User: The target is an RNA polymerase sigma-70 domain-containing protein from Bacillaceae: MQSLNYEDQALWARWKEWKDPAAGDDLMRRYMPLVTYHVGRISIGLPKSVHKEDLISLGMLGLYDALEKFDPGRDLKFDTYASFRIRGAIIDGLRKEDWLPRTSREKKKK

The starting antibody Fv, numbered sequentially along each chain, is: VH: EVQLVQSGAEVKKPGESLRISCKGSGYTFTKYVISWVRQMPGKGLEWMGRISPKYSGTNYSPSFQGHVTLSADKSISTAYLQWSSLKASDTAIYYCARELDPYDDVLGSWGQGTLVTVSS VL: DIQMTQSPSSLSASVGDRVTITCRASQSVYRLLNWYQQKPGKAPKLLIYAADNLQSGVPSRFSGRLSGTDFTLTISSLQPEDFATYYCQQILDLPDTFGQGTKVEIK

Backbone model:
């Protein structure tokens, strides 16, 4: 908690303690640039047929999941935790949609 | 033992074309992004752009968009920086650098640099 | 573009001094800031990534800290091999941008 500035601490308290939807929306908006960052890093290594809009949607689900599950009492910065959840959600979504190689579906095609 | 070995120094005239190279070894070339960084004489570092060799995805700094082209040849583990028409202001040292996988977005391994001198 | 304002541009220090270099981002870059060391005639070398993580092989006298948009690199006890130019780099938004550099010179 001491790693957050005053405005951040109040926003996180509203979200975690009171489940304030407006605080959740503000946190999503505040951390949305992390989603676009991770999408940009992942998308450069993918075929052009993979649309950034789909990756952004997956990343936003990861960010929301991070907001719900983050424990402010842990000794882990939210930026680090969120990045792990965002990246994981994008990668998992790519595998489920058969956009990455070496899946059971890929074996069947061969 | 990641190594990035760049092509040798170049002396050119304005209007000439040039392609310089960056050969990667000690790792799987297609798994890592290569960035290019310019350093003008006596100046700081400037990010020019990056390329993912697997599908040749690129991003360019707006300052270099349309002036340079990034490319890669996967078969020889080599990335390229190319100008179709050099300017005197292109006189600089050019570095290639490998970015780590998605969990490490840093320029962890650097080539030795290629000095490009463009003068009339 | 995100601007990185690095200060000071240069400093003189003696072996054993504590040295602090600051970068200020024009907007939040979260922890997406790296520090590099460059010696004359050499390529840059990564020191710190994600604001405060030491790269493998970097001595523990180097540390990073962030507060909002202000990032600091500290050398707790300057050594002869630390006389170099230091750069910060933000990687949140394209184009990546570097600070203008801080030259650490022997006093």
């Amino acid at each position: 908690m001491q790693s957050l500035n005053y405005e951040d601490q109040a926003l996180w308290a509203r979200w975690k303690e009171w489940k304030d939807p407006a605080a959740g929306d503000d946190l999503m908006r505040r951390y949305m640039p992390l989603v676009t960052y991770h999408v940009g890093r992942i998308s450069i290594g993918l075929p052009k047929s993979v649309h950034k809009e789909d990756l952004i949607s997956l990343g936003m689900l990861g960010l929301y999941d991070a907001l719900e599950k983050f424990d402010p009492g842990r000794d882990l910065k939210f930026d680090t935790y969120a990045s792990f959840r965002i990246r994981g959600a994008i990668i998992d979504g790519l595998r489920k949609e058969d956009w990455l190689p070496r899946t059971s579906r890929e074996k069947k095609k061969k | 033992e990641v190594q990035l070995v760049q092509s040798g120094a170049e002396v050119k005239k304005p209007g000439e074309s040039l392609r310089i190279s960056c050969k990667g070894s000690g790792y799987t070339f297609t798994k890592y992004v290569i960035s290019w960084v310019r350093q003008m004489p006596g100046k700081g570092l400037e990010w020019m752009g990056r390329i993912s060799p697997k599908y040749s995805g690129t991003n360019y700094s707006p300052s270099f968009q349309g002036h340079v082209t990034l490319s890669a040849d996967k078969s020889i583990s080599t990335a390229y920086l190319q100008w179709s028409s050099l300017k005197a202001s292109d006189t600089a040292i050019y570095y290639c650098a490998r970015e780590l996988d998605p969990y490490d977005d840093v320029l962890g391994s650097w080539g030795q640099g290629t000095l490009v001198t463009v003068s009339s | 573009d995100i601007q990185m304002t690095q200060s000071p541009s240069s400093l003189s220090a003696s072996v054993g001094d504590r040295v602090t270099i600051t970068c200020r981002a024009s907007q939040s870059v979260y922890r997406l800031l790296n520090w590099y060391q460059q010696k004359p005639g050499k390529a840059p070398k990564l020191l710190i990534y994600a604001a405060d993580n030491l790269q493998s092989g970097v001595p523990s006298r180097f540390s990073g800290r962030l507060s909002g948009t202000d990032f600091t690199l500290t050398i707790s006890s300057l050594q002869p091999e630390d006389f170099a130019t230091y750069y910060c780099q933000q990687i949140l938004d394209l184009p990546d941008t570097f600070g203008q550099g801080t030259k650490v010179e022997i006093k």

Expert: All structures and effects here come from computation, not experiment.

User: With H: and L: marking antibody chains and target residues unprefixed, what do H:p.Gly57Asn, H:p.Glu99Pro and L:p.Tyr30Phe do?

Expert: This design is expected to be a much stronger binder and becomes the current lead. Where glycine only grazed Ile44, H:Asn57 packs against it and hydrogen-bonds to the Ile44 and Leu46 backbone. H:Pro99 gives up a salt bridge to Arg41. L:Phe30 loses a hydrogen bond to the Arg30 backbone but still rests on Tyr31, Pro33, Leu34 and Asp79. The new backbone bonds may help, though no swap is isolated.

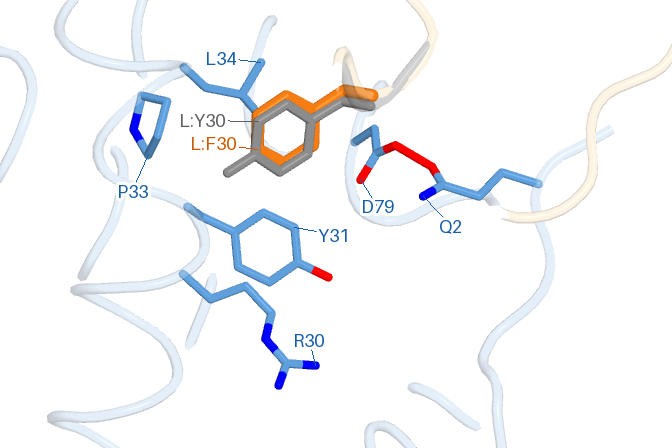
L:p.Tyr30Phe near Arg30, Tyr31, Pro33 and Leu34, with the old side chain gray, the new orange and the target blue. In every panel, a dashed line is a polar contact in that particular model; the text counts only contacts that most of the models share.

User: What about H:p.Asp101Gln, L:p.Leu32Tyr and L:p.Asp96Phe?

Expert: Expect a weaker binder. L:Tyr32 keeps leucine's Tyr37 contact, reaches Leu34 and hydrogen-bonds to Ser83, while L:96 makes no lasting contact either way. However, neutral H:Gln101 loses the Arg87 salt bridge, and H:Tyr103 leaves Arg87 and Ile91, perhaps outweighing those gains.

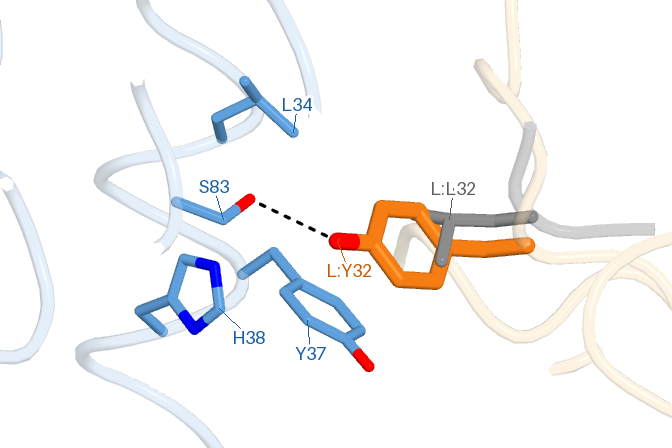
L:p.Leu32Tyr beside Leu34, Tyr37 and Ser83.

User: And H:p.Val33Met, H:p.Pro99Asp, H:p.Asp105Ser and L:p.Leu92Ser?

Expert: A much weaker binder is expected, with no reliable pose to explain why. In the current lead, H:Val33 touches Ile44, H:Asp105 lies against Arg41, and L:Leu92 covers Pro33 and Tyr37. Small serines may leave those last surfaces exposed.

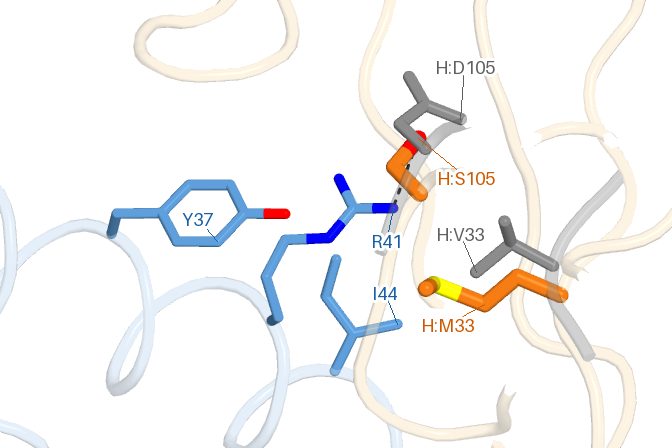
H:p.Val33Met and H:p.Asp105Ser near Tyr37, Arg41 and Ile44.

User: Suppose we make H:p.Val33Leu, H:p.Asn57Ser and L:p.Arg31Phe.

Expert: That is expected to bind far more weakly, and its placement is uncertain. Phenylalanine removes the positive charge L:Arg31 held near Lys77, but serine may be too short for H:Asn57's backbone bonds.

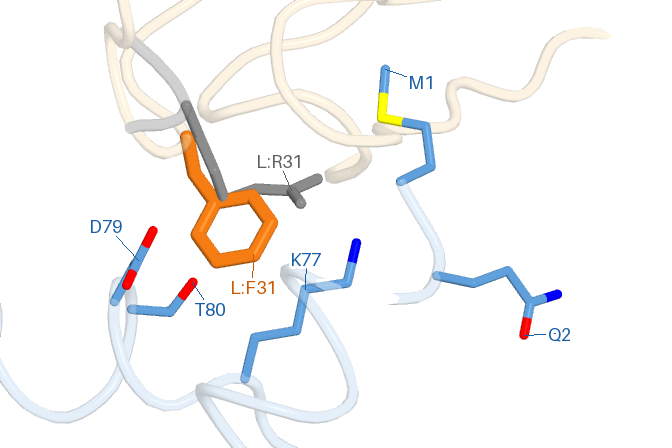
L:p.Arg31Phe near Lys77, Asp79 and Thr80.

User: How about H:p.Tyr55Gly, H:p.Asn57Ser and L:p.Phe30Leu?

Expert: The prediction is a much weaker binder, without a dependable pose. Besides H:Asn57, it gives up the H:Tyr55 ring lying on Gly45, Leu46 and Pro47, and the L:Phe30 ring on the Tyr31 patch. Smaller replacements probably cover less surface.

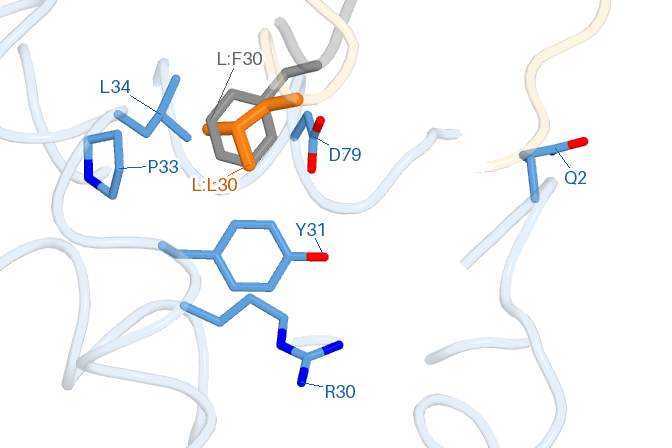
L:p.Phe30Leu beside Tyr31, Pro33 and Leu34.

User: What follows from H:p.Tyr55Ala, L:p.Arg31Asp and L:p.Leu32Tyr?

Expert: This is expected to be a far weaker binder. L:Tyr32 hydrogen-bonds to His38 and Ser83, but H:Ala55 retains only Gly45, losing Leu46 and Pro47. L:Asp31 turns repulsion from Lys77 into a salt bridge, yet sits near the equally negative Asp79. Either charge may be awkward between these neighbors.

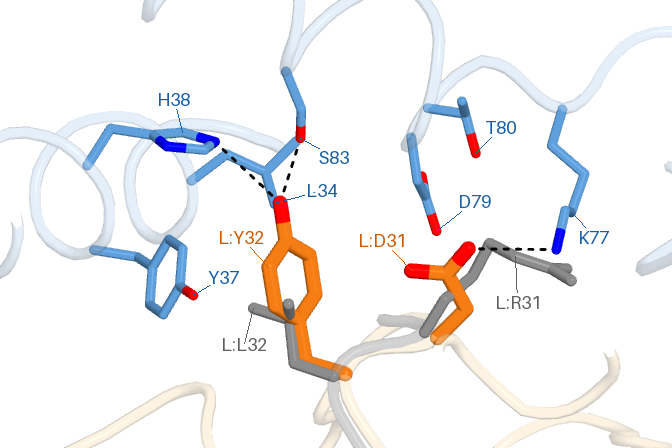
L:p.Arg31Asp and L:p.Leu32Tyr among His38, Lys77, Asp79 and Ser83.

User: And H:p.Pro102Glu, L:p.Arg31Ser, L:p.Leu32Tyr and L:p.Asn53Lys?

Expert: An expected stronger binder, this takes over as the current lead. Neutral L:Ser31 still touches Lys77, without arginine's repulsion, and hydrogen-bonds to Asp79. L:Tyr32 again bonds to His38 and Ser83, while L:Lys53 only brushes Thr80. In CDR-H3, H:Glu102 bonds to Arg41 through a backbone NH that proline lacks, and H:Asp104 gains a bond to Tyr37. The swaps share the credit.

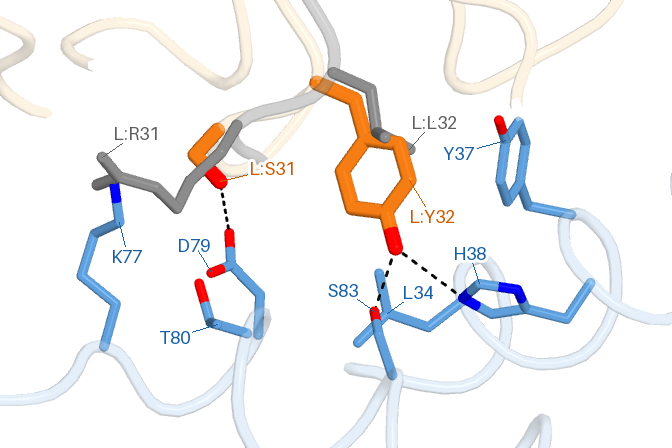
L:p.Arg31Ser and L:p.Leu32Tyr near His38, Lys77, Asp79 and Ser83.

User: What happens with H:p.Val33Met, H:p.Ser52Phe and L:p.Ser31Tyr?

Expert: We should expect a much weaker binder, in a different pose. H:Met33 loses valine's contacts with Arg41 and Ile44, and H:Phe52 leaves Ile44 to skim Gly45 and Leu46. L:Tyr31 trades Lys77 and Asp79 for Thr80, Ser83 and Phe84. The larger side chains may not fit the earlier arrangement.

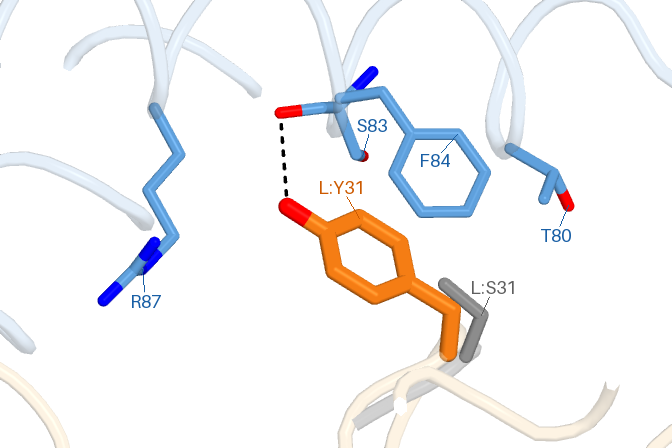
L:p.Ser31Tyr near Thr80, Ser83 and Phe84, with the old binder overlaid on the new pose.

User: Consider H:p.Asn59Leu, H:p.Tyr103Ile and L:p.Ser31Asp.

Expert: Predicted binding is much weaker, and the pose is unresolved. H:Asn59 only grazed Ile44, but H:Tyr103 spanned Ile42, Arg87 and Ile91, a reach isoleucine may lack. L:Asp31 could also repel Asp79, serine's former partner.

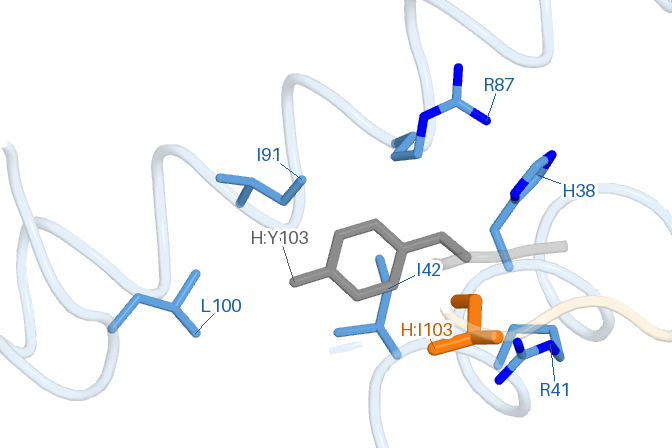
H:p.Tyr103Ile near Ile42, Arg87 and Ile91, superimposed on the earlier pose.

User: What of H:p.Arg50Trp, H:p.Asn57Arg, H:p.Asp104Ile and L:p.Tyr32Gln?

Expert: Together they are expected to make a far weaker binder. H:Trp50 replaces repulsion from Arg41 with packing, and H:Arg57 shifts a backbone bond from Ile44 to Ser43. H:Ile104 touches Arg87 but drops the bonds to Tyr37 and Arg41, and L:Gln32 keeps only Leu34. Loosening the hold on that helix may be costly.

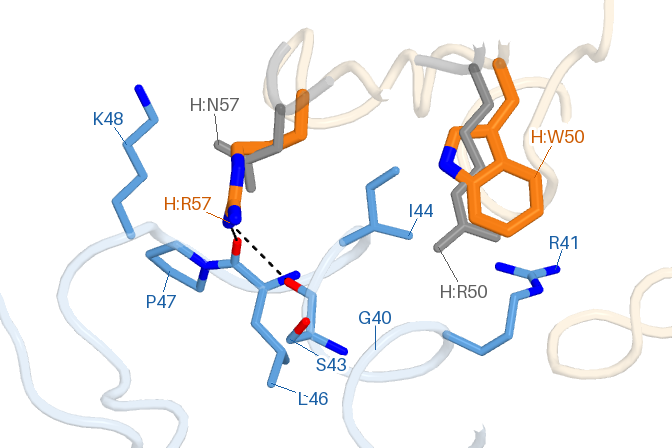
H:p.Asn57Arg and H:p.Arg50Trp around Arg41, Ser43, Ile44 and Leu46.

User: And H:p.Arg50Tyr, H:p.Glu102Trp and L:p.Tyr32Arg?

Expert: This design is expected to be a stronger binder, making it the current lead. H:Tyr50 removes the like charge beside Arg41 and packs on both Arg41 and Ile44. H:Trp102 keeps the backbone bond to Arg41 and takes over the hydrophobic Ile42 and Ile91 from H:Tyr103. These changes plausibly outweigh the losses: L:Arg32 retains only Tyr37, and H:Asp104 now touches Tyr37 without a hydrogen bond.

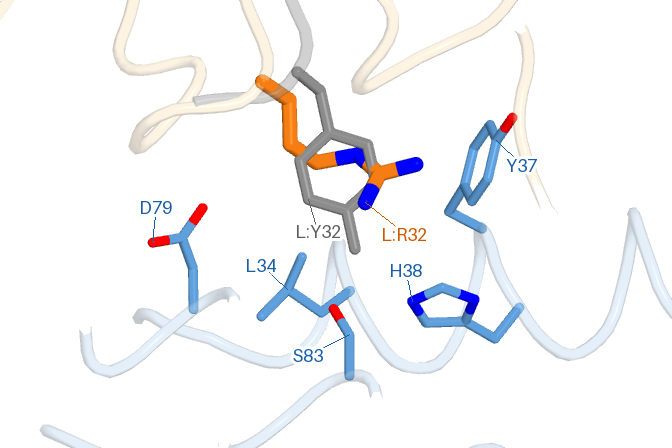
L:p.Tyr32Arg near Leu34, Tyr37, His38 and Ser83.

User: How do H:p.Val33Tyr, H:p.Asp104Glu, H:p.Asp105Gln and L:p.Phe30Trp fare?

Expert: A far weaker binder is expected. H:Tyr33 adds bonds to the Arg41, Ile42 and Gly45 backbone, H:Glu104 bonds to Tyr37, and L:Trp30 covers roughly phenylalanine's patch. But H:Gln105 forfeits the Arg41 salt bridge, and H:Tyr50, H:Trp102 and H:Glu104 also let go of Arg41. The new contacts apparently cannot replace that network.

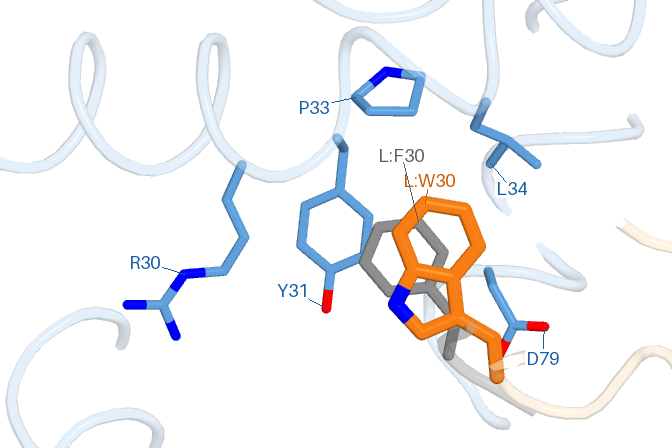
L:p.Phe30Trp beside Tyr31, Pro33, Leu34 and Asp79.

User: What about H:p.Asn57Leu, H:p.Tyr103His, H:p.Asp104Ser and H:p.Asp105Ile?

Expert: Expect a much weaker binder, with no trustworthy pose. Leucine cannot form H:Asn57's side-chain hydrogen bonds, nor isoleucine H:Asp105's salt bridge. Contacts of H:Tyr103 with Arg87 and H:Asp104 with Tyr37 may also suffer.

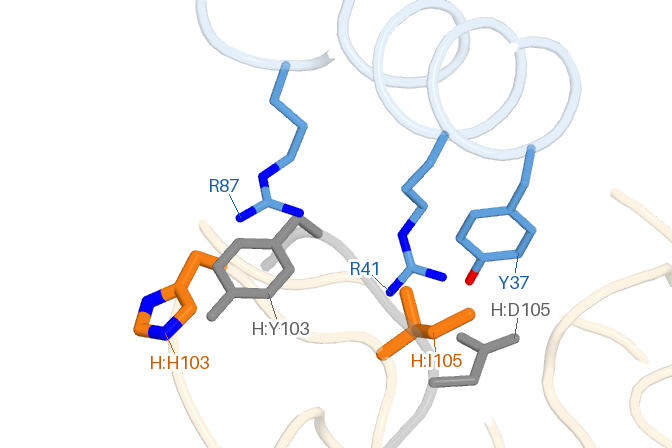
H:p.Tyr103His and H:p.Asp105Ile near Tyr37, Arg41 and Arg87, overlaid on the earlier pose.

User: And H:p.Val33Met, L:p.Ala50Trp and L:p.Leu92Tyr?

Expert: Binding is expected to be far weaker, and the docking is uncertain. H:Val33 met Arg41, L:Ala50 grazed Lys77, and L:Leu92 rested on Pro33. Each replacement is larger, so crowding is possible but unconfirmed.

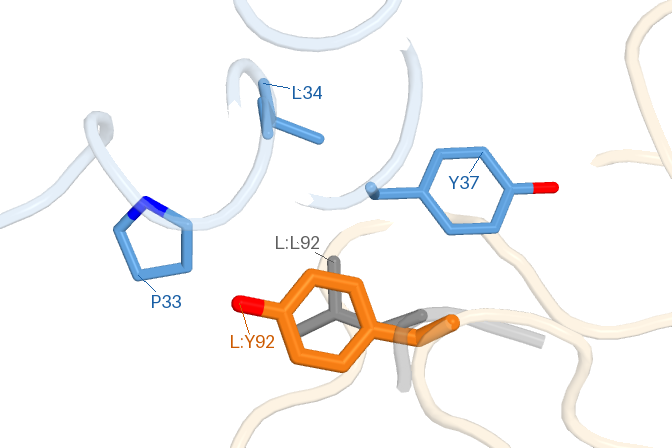
L:p.Leu92Tyr near Pro33, Leu34 and Tyr37.

User: What do H:p.Tyr55Ser, H:p.Asp105Glu and L:p.Lys53Tyr give?

Expert: They give what is expected to be a much weaker binder. H:Glu105 preserves the Arg41 salt bridge, and L:Tyr53 removes a like charge near Lys77. H:Ser55 bonds to the Ile44 backbone but leaves Leu46 and Pro47, while H:Ser52 loses its own Ile44 bond. As with glycine and alanine, the missing ring is a likely contributor.

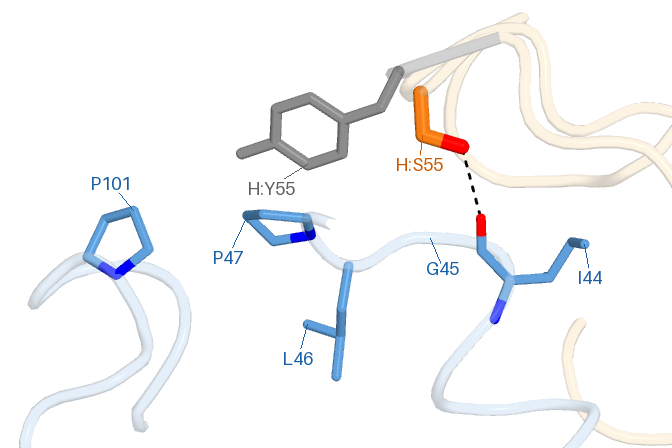
H:p.Tyr55Ser beside Ile44, Gly45, Leu46 and Pro47.

User: How about H:p.Asn57Gln, L:p.Phe30Val and L:p.Leu92Asp?

Expert: A far weaker binder is predicted, with no clear pose. Glutamine's extra length may misalign H:Asn57's bonds, valine probably covers less of Tyr31 and Leu34, and aspartate puts charge where L:Leu92 met nonpolar Pro33.

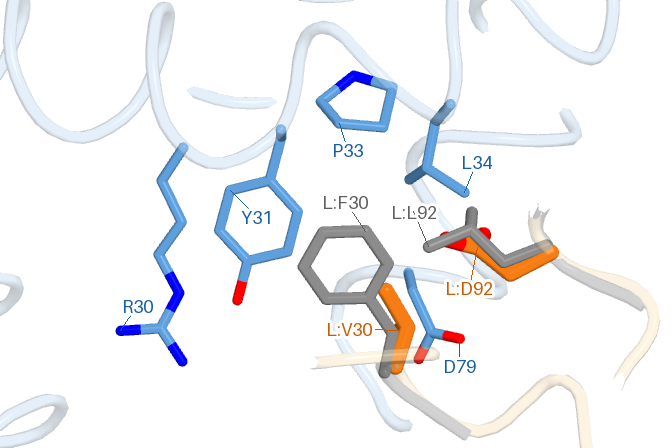
L:p.Phe30Val and L:p.Leu92Asp near Tyr31, Pro33 and Leu34, superimposed on the earlier pose.

User: Which design is best overall, and what does this target want?

Expert: The best carries H:p.Arg50Tyr, H:p.Gly57Asn, H:p.Glu99Pro, H:p.Pro102Trp, L:p.Tyr30Phe, L:p.Arg31Ser, L:p.Leu32Arg and L:p.Asn53Lys. Its interface is confidently modelled, and it is expected to be a much stronger binder than the start.

Its sequence is: VH: EVQLVQSGAEVKKPGESLRISCKGSGYTFTKYVISWVRQMPGKGLEWMGYISPKYSNTNYSPSFQGHVTLSADKSISTAYLQWSSLKASDTAIYYCARPLDWYDDVLGSWGQGTLVTVSS VL: DIQMTQSPSSLSASVGDRVTITCRASQSVFSRLNWYQQKPGKAPKLLIYAADKLQSGVPSRFSGRLSGTDFTLTISSLQPEDFATYYCQQILDLPDTFGQGTKVEIK

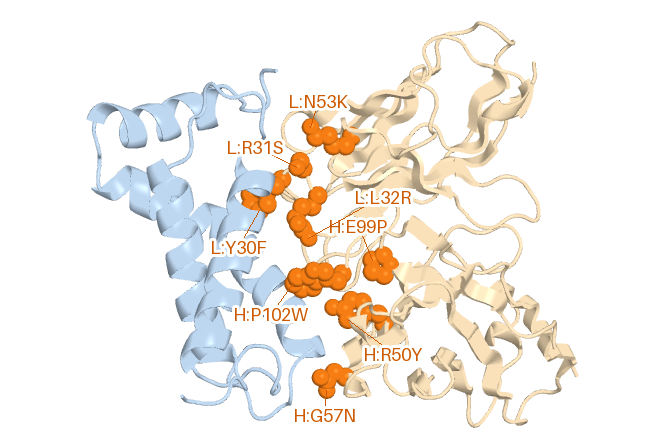
The final complex, with the target pale blue, the binder pale orange and changed side chains as orange spheres.

Because swaps came in groups, individual preferences are inferences. The predictions favor surrounding Arg41 with an acid at H:105, backbone bonds from H:102 and H:104, and tyrosine at H:50. They favor asparagine at H:57 for the Ile44 and Leu46 backbone, and a small, neutral, polar L:31 between Lys77 and Asp79.

Aromatic rings suit H:55 on Leu46 and Pro47, H:102 on Ile42 and Ile91, H:103 on Arg87, and L:30 on Tyr31 and Leu34. Leucine suits L:92 against Pro33, while L:32 can meet Tyr37 with varied side chains. The predictions argue against enlarging H:33 or H:52, shrinking H:55 or L:30, charging L:31, and giving up the hold on Arg41.